An isoleucine ends the target's chain, offering a greasy side chain beside a stretch of strands with exposed glycines, a tyrosine and an arginine. The target is a DUF4783 domain-containing protein from Hymenobacter, and the binder is a helical minibinder of 74 residues. All structures and binding effects here come from computation rather than measurement.

Target sequence: MKRIFATLPLILSINYQSDCKVAANDIQDILNRIINTKEITKFTEHYVSRNDTIYFCFEPSPAYNKQTLQELRHTILKIKNVNYLVYTDKQNESRKPVITFQILELTKTTASVRLGFSIEGVVGNFSLEKKNTWNIRSSEVYEI

Starting binder: VRLRDFSHSTWMRLVNIMQDLAKGKITAAEALALVADNPDAQEVVRELLRRIEGVSSAEERMRRMREVLREFRQ

Folding the sequences together gives this model.
């Protein structure tokens, strides 16, 4: 990240806000790609078909800062034309079912994401790359 | 204790501990410290640590720890 943040508060704020929105848009695209894989939809389809609530949330991660977390509040996932919000705090820990995402790495062209779905006992590890769009490069989904 | 009895947050913490132990990113002491406030979670972590003792391969450590978690799933 360039030193632009240090010179002019307004300019830094505008540039930082633009970078945070780009990162948040990338994260939204990445999570939508992950949650719509067959490896994951086979565990969520019962809930989606019954229009049962699924709570999606971000797990704390060094991959994003406070400003990015603020933009992540606007993350929307779509599964079978149903929209789901992604929460950035722990307020929904008592709510089930819950799917958590942890962004372990995010660059302009690569990402590493862990998914947890505790009520189903599912863990997913996804590696993604961006060419024209974000695509899953490799995945590992297992039950515990 | 059973895994289904943990909150989602505690369950995720156990998953993260398992992966970090497999990769050698945390020590046994650090793993236990992460669950110091939860005796039931401590029981799971102690079994993870016992099952990987002396295992040099990250892949084998992960395999064994997944077996432990499956045992607690019941």
């Amino acid at each position: 990240m360039k030193r632009i943040f240090a010179t002019l508060p307004l300019i830094l704020s505008i540039n930082y806000q633009s970078d945070c929105k780009v990162a948040a848009n990338d994260i939204q695209d990445i999570l939508n790609r992950i949650i719509n894989t067959k490896e994951i939809t086979k565990f969520t389809e019962h809930y989606v078909s019954r229009n049962d609530t699924i709570y999606f949330c971000f797990e704390p991660s060094p991959a994003y800062n406070k400003q990015t977390l603020q933009e992540l509040r606007h993350t929307i996932l779509k599964i079978k034309n149903v929209n789901y919000l992604v929460y950035t705090d722990k307020q929904n820990e008592s709510r089930k079912p819950v799917i958590t995402f942890q962004i372990l790495e995010l660059t302009k062209t690569t990402a590493s994401v862990r998914l947890g779905f505790s009520i189903e006992g599912v863990v997913g590890n996804f590696s993604l790359e961006k060419k024209n769009t974000w695509n899953i490069r490799s995945s590992e989904v297992y039950e515990i | 204790v059973r895994l289904r009895d943990f909150s989602h947050s505690t369950w995720m913490r156990l998953v993260n501990i398992m992966q970090d132990l497999a990769k050698g990113k945390i020590t046994a002491a650090e793993a236990l410290a992460l669950v110091a406030d939860n005796p039931d979670a401590q029981e799971v972590v102690r079994e993870l640590l016992r099952r990987i003792e002396g295992v040099s391969s990250a892949e084998e450590r992960m395999r064994r720890m997944r077996e432990v978690l499956r045992e607690f799933r019941q």

## Design 1: V15W

Let's talk about V15W, which is predicted to hurt binding greatly. The binder's Val15, in helix 1, rests against the target's Val123. With tryptophan there, no reliable pose emerges, probably because the large ring cannot fit a space suited to valine.

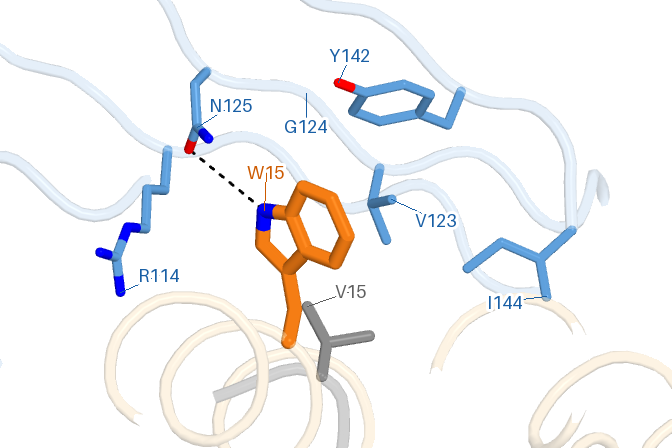
V15W near the target's Val123 and Tyr142, with the old side chain gray, the new one orange and target residues blue. Only one of the repeated predictions is pictured each time, with dashes for its possible hydrogen bonds; the description keeps to bonds found in a majority of the models.

## Design 2: W11Q

The W11Q variant's predicted affinity is far lower than the running best's. The binder's Trp11, in helix 1, lies across the target's Gly116, Phe117, Ser118, Gly121 and Ile144. Glycines leave room for a broad ring to approach the backbone. Smaller, polar glutamine presumably cannot cover that surface, and the placement becomes uncertain.

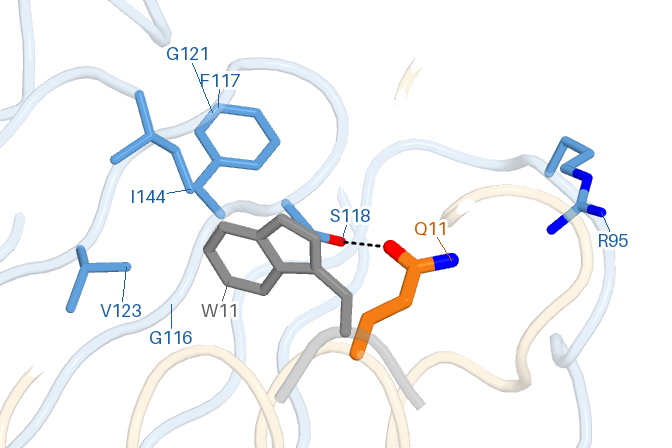
W11Q beside the target's Gly116, Phe117, Ser118 and Gly121.

## Design 3: H8Q

For H8Q, the computed effect on binding is about neutral. In helix 1, histidine and glutamine both touch the target's Val98 and hydrogen-bond to its Ser118, so the ring seems dispensable. The binder's Trp11 loses contact with the target's Phe117 at no evident cost. His8 stays.

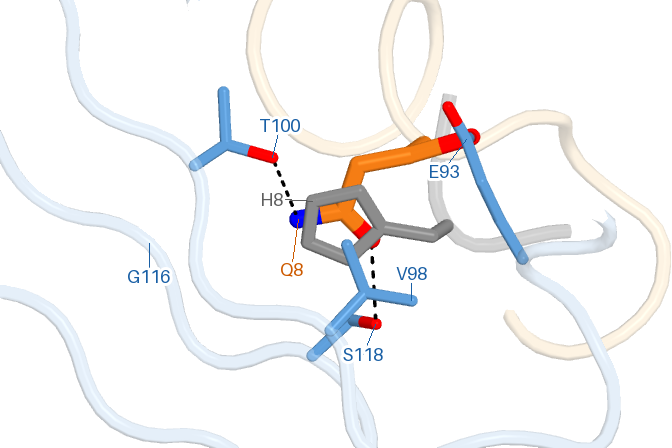
H8Q with the target's Val98, Thr100 and Ser118.

## Design 4: L69K

Next comes L69K, expected to weaken binding severely. The binder's Leu69, in helix 4, meets the target's terminal Ile144. Lysine brings a charge to this hydrophobic contact, and the cost of burying it may explain why no dependable pose is found.

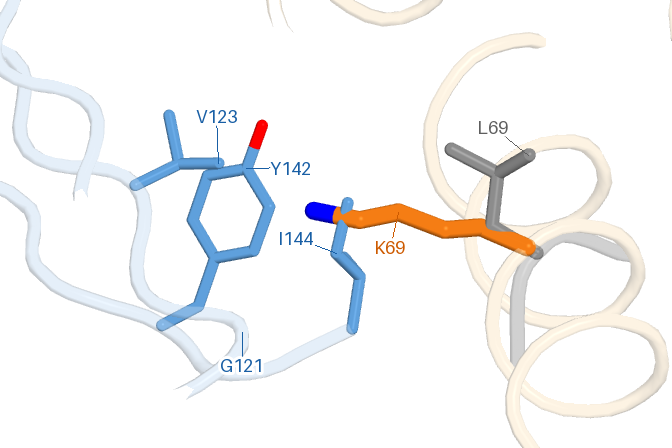
L69K, laid onto the earlier design's pose, near the target's Tyr142 and Ile144.

## Design 5: W11A

With W11A, modelled affinity falls far below the running best's. Alanine is nonpolar but cannot span the target's Gly116 to Gly121 patch, and the complex loses its defined arrangement. Together with glutamine, this suggests that binder position 11 needs a large surface.

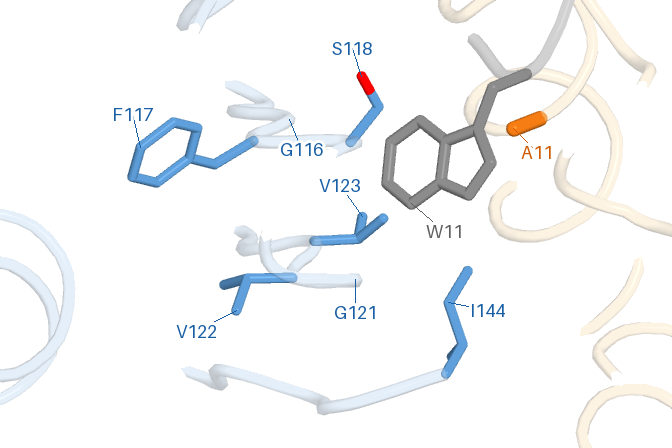
W11A facing the target's Gly116, Phe117, Ser118 and Gly121.

## Design 6: R66E

The edit R66E is computed to be unfavorable for binding. Both side chains reach from helix 4 to the target's Tyr142, and the binder's Arg70 gains a hydrogen bond to the backbone of the target's Glu143. Contacts alone don't explain the decline, though glutamate may be repelled by the target's Glu140 and Glu143.

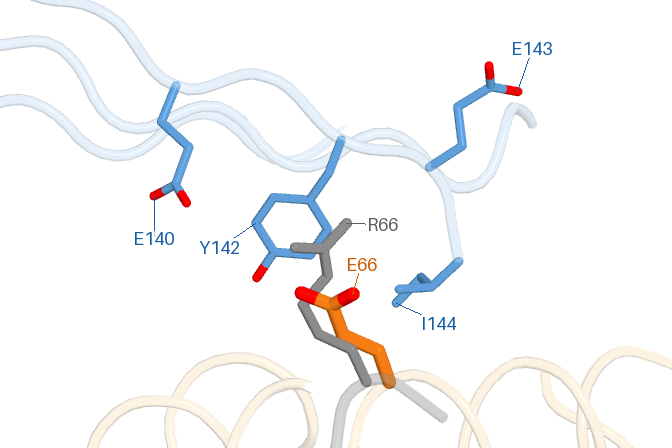
R66E near the target's Glu140, Tyr142 and Glu143.

## Design 7: L69R

Consider L69R, predicted to hurt binding badly. Arginine replaces the leucine against the target's Ile144 and, like lysine, leaves no trustworthy pose. Both have long hydrocarbon stems, so their charged tips are the likely problem.

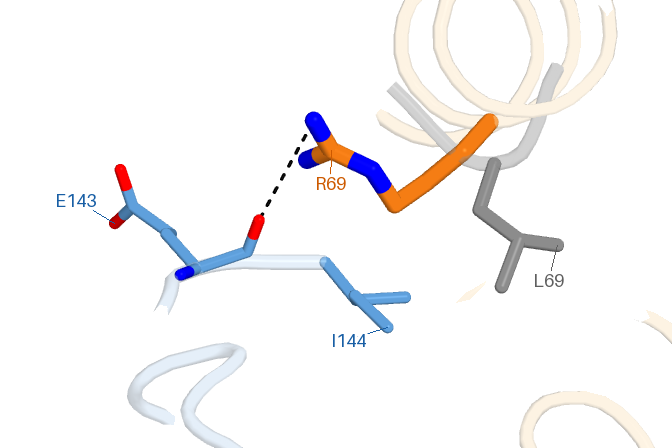
L69R beside the target's Glu143 and Ile144.

## Design 8: L3Y

The L3Y variant's computed affinity is lower than the running best's. Neither leucine nor tyrosine at this binder loop position keeps steady contact with the target. The binder's Arg70 gains a hydrogen bond to the backbone of the target's Ile144, which leaves the loss unexplained.

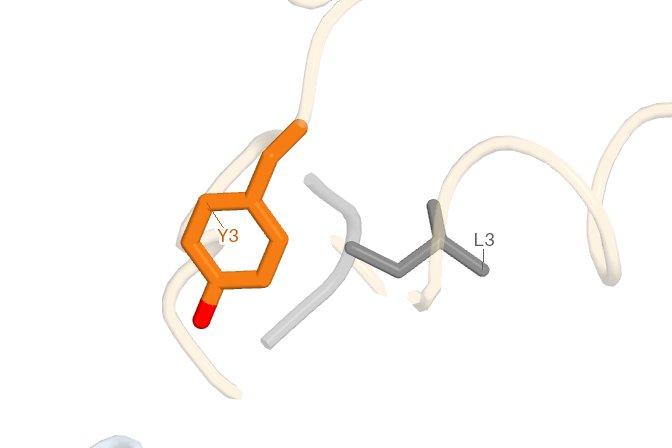
L3Y, with the old binder laid onto the new pose and no target residue close enough to draw.

## Design 9: R4Y

For R4Y, the predicted effect is roughly neutral. Arginine in this loop has no lasting target contact, whereas tyrosine leans on the target's Arg95. Meanwhile, the binder's Trp11 leaves the target's Ile144, and its Met12 leaves the target's Gly116. Gain and losses may cancel, and Arg4 stays.

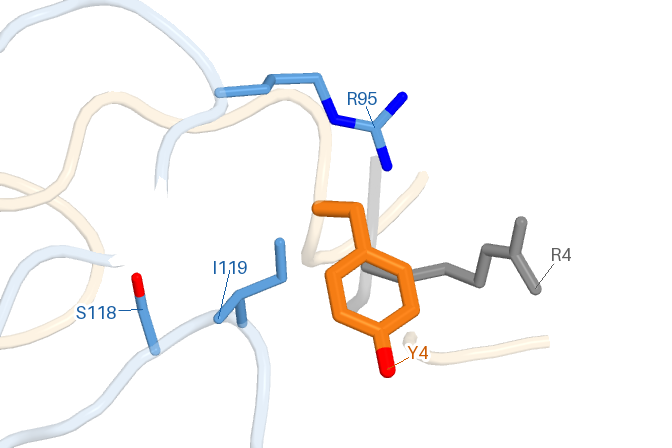
R4Y near the target's Arg95, Ser118 and Ile119.

## Design 10: L69M

Now take L69M, which is predicted to help binding. Methionine keeps leucine's contact with the target's Ile144, so any gain probably lies in the fit. It is flexible like lysine and arginine but uncharged, and may settle more closely around the isoleucine. This design becomes the running best, and later designs carry Met69.

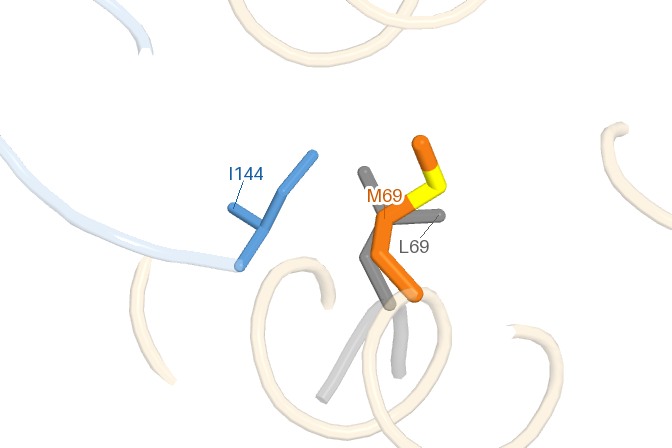
L69M beside the target's Ile144.

## Design 11: M12L

M12L appears to have lower predicted affinity than the new running best. The binder's Met12, in helix 1, touches the target's Arg114 and Gly116, while leucine touches its Glu59 and Thr100 instead. The binder's Arg73 also stops packing against the target's Ile144. A branched side chain may follow this shallow surface less well.

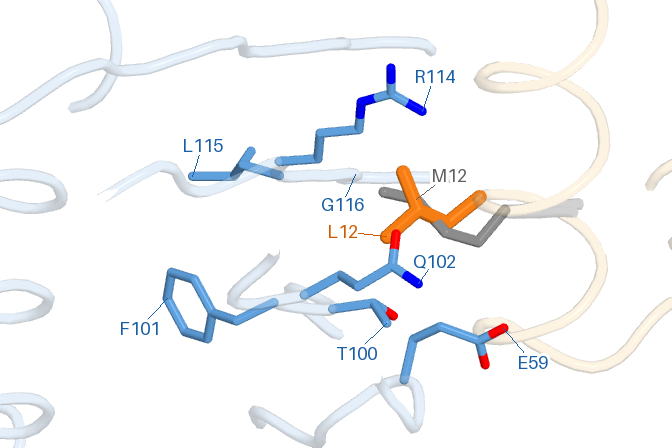
M12L among the target's Glu59, Thr100, Arg114 and Gly116.

## Design 12: Q19W

The modelled effect of Q19W on binding is unfavorable. From helix 1, glutamine hydrogen-bonds to the target's Asn125 and Tyr142. Tryptophan spreads over both and over the target's Arg114, Val123 and Gly124, but makes neither bond, and the binder's Met18 loses contact with Tyr142. Broader packing apparently cannot replace well-matched polar partners.

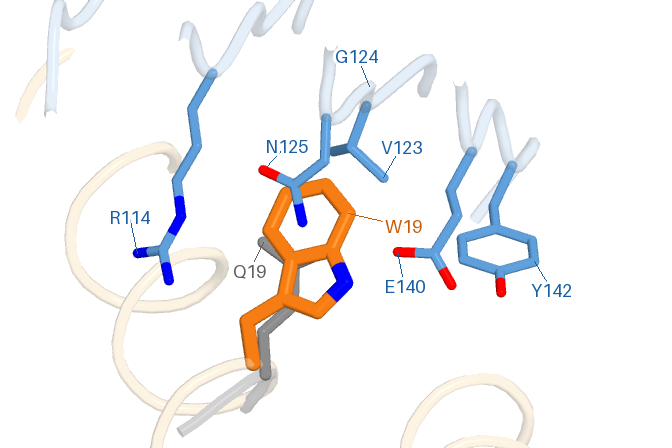
Q19W with the target's Arg114, Val123, Asn125 and Tyr142.

## Design 13: W11Q

Let's return to W11Q, now alongside Met69, where it is predicted to hurt binding greatly. Without the ring over the target's Gly116 to Gly121 patch, there is again no convincing pose. The gain in helix 4 does not seem to compensate.

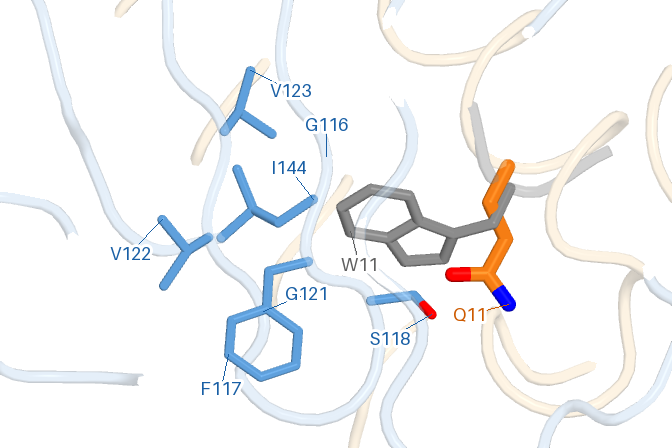
W11Q near the target's Gly116, Ser118, Gly121 and Ile144.

## Design 14: N16H

Expected affinity for N16H is lower than the running best's. In helix 1, asparagine hydrogen-bonds to the target's Gln102 and Arg114. Histidine keeps Arg114 but trades Gln102 for the target's Glu59. The binder's Gln19 switches its bond from Asn125 to Arg114, and the binder's Met62 leaves the target's Tyr142. The larger ring may unsettle this network.

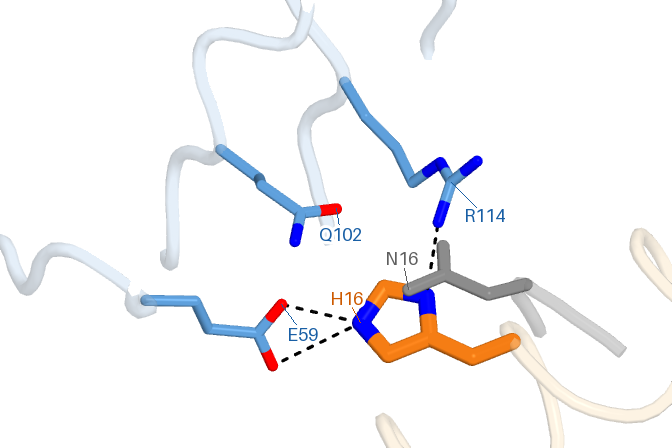
N16H with the target's Glu59, Gln102 and Arg114.

## Design 15: R73P

R73P comes out about neutral for predicted binding. Arginine, late in helix 4, touches the target's Ile144 and hydrogen-bonds to its backbone, while proline does neither. New contacts may compensate: the binder's Arg4 reaches the target's Arg95 and Ile119, and the binder's Met18 reaches Ile144. Arg73 stays.

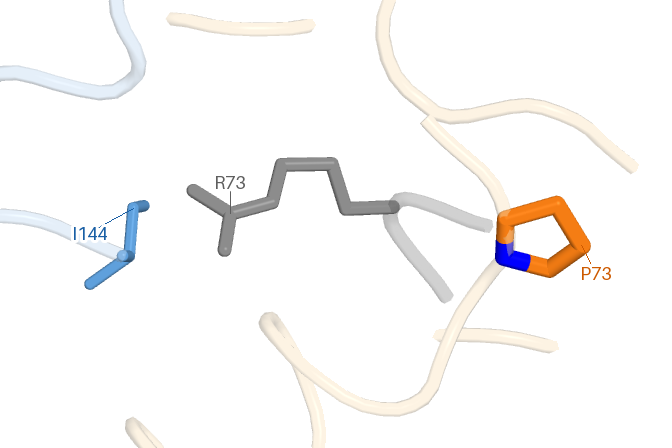
R73P near the target's Ile144.

## Design 16: N38D

Let's talk about N38D, which is predicted to help binding. Neither asparagine nor aspartate in this binder loop holds a target contact, so the interface doesn't explain the gain. Aspartate might steady the binder's fold by capping the following helix, but that is conjecture. The edit is kept.

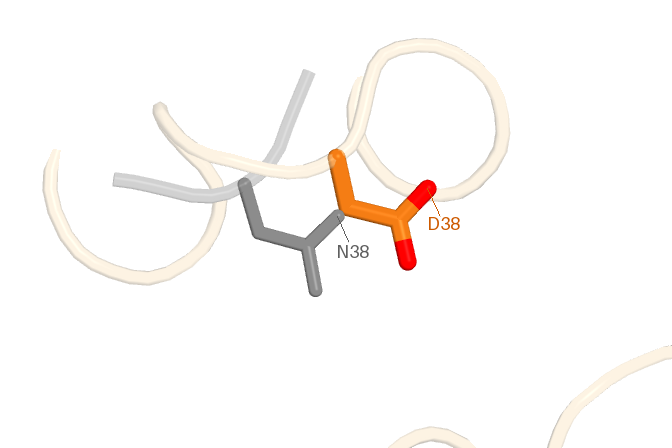
N38D, with no target residue close enough to draw.

## What the target wants

The best design overall combines L69M and N38D. Its predicted binding is far better than the starting binder's, with a confidently modelled interface.

Final binder: VRLRDFSHSTWMRLVNIMQDLAKGKITAAEALALVADDPDAQEVVRELLRRIEGVSSAEERMRRMREVMREFRQ

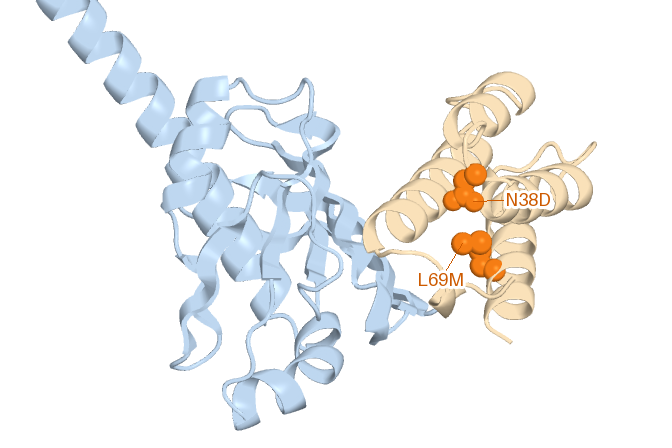
The final complex, with the target pale blue, the binder pale orange and the side chains changed from the start as orange spheres.

The predictions favor a hydrophobic center built from binder helices 1 and 4. It needs the broad ring of Trp11 over the target's glycine-bearing patch, compact Val15 against the target's Val123, and an uncharged residue at position 69 against the target's Ile144, where methionine does best of those tried. The binder's Met12 is preferred to leucine beside the target's Gly116.

Around that center, they favor modest polar side chains: the binder's Asn16 bonding to the target's Arg114, and its Gln19 to the target's Asn125 and Tyr142. Binder position 8 accepts histidine or glutamine as a partner for the target's Ser118, and positions 4 and 73 tolerate the edits tried. Away from the interface, aspartate is preferred at position 38.

The predictions argue most strongly against shrinking Trp11, putting tryptophan at 15 or placing a positive charge at 69. They also disfavor the larger rings tried at 3, 16 and 19, and glutamate at 66, near the target's acidic end.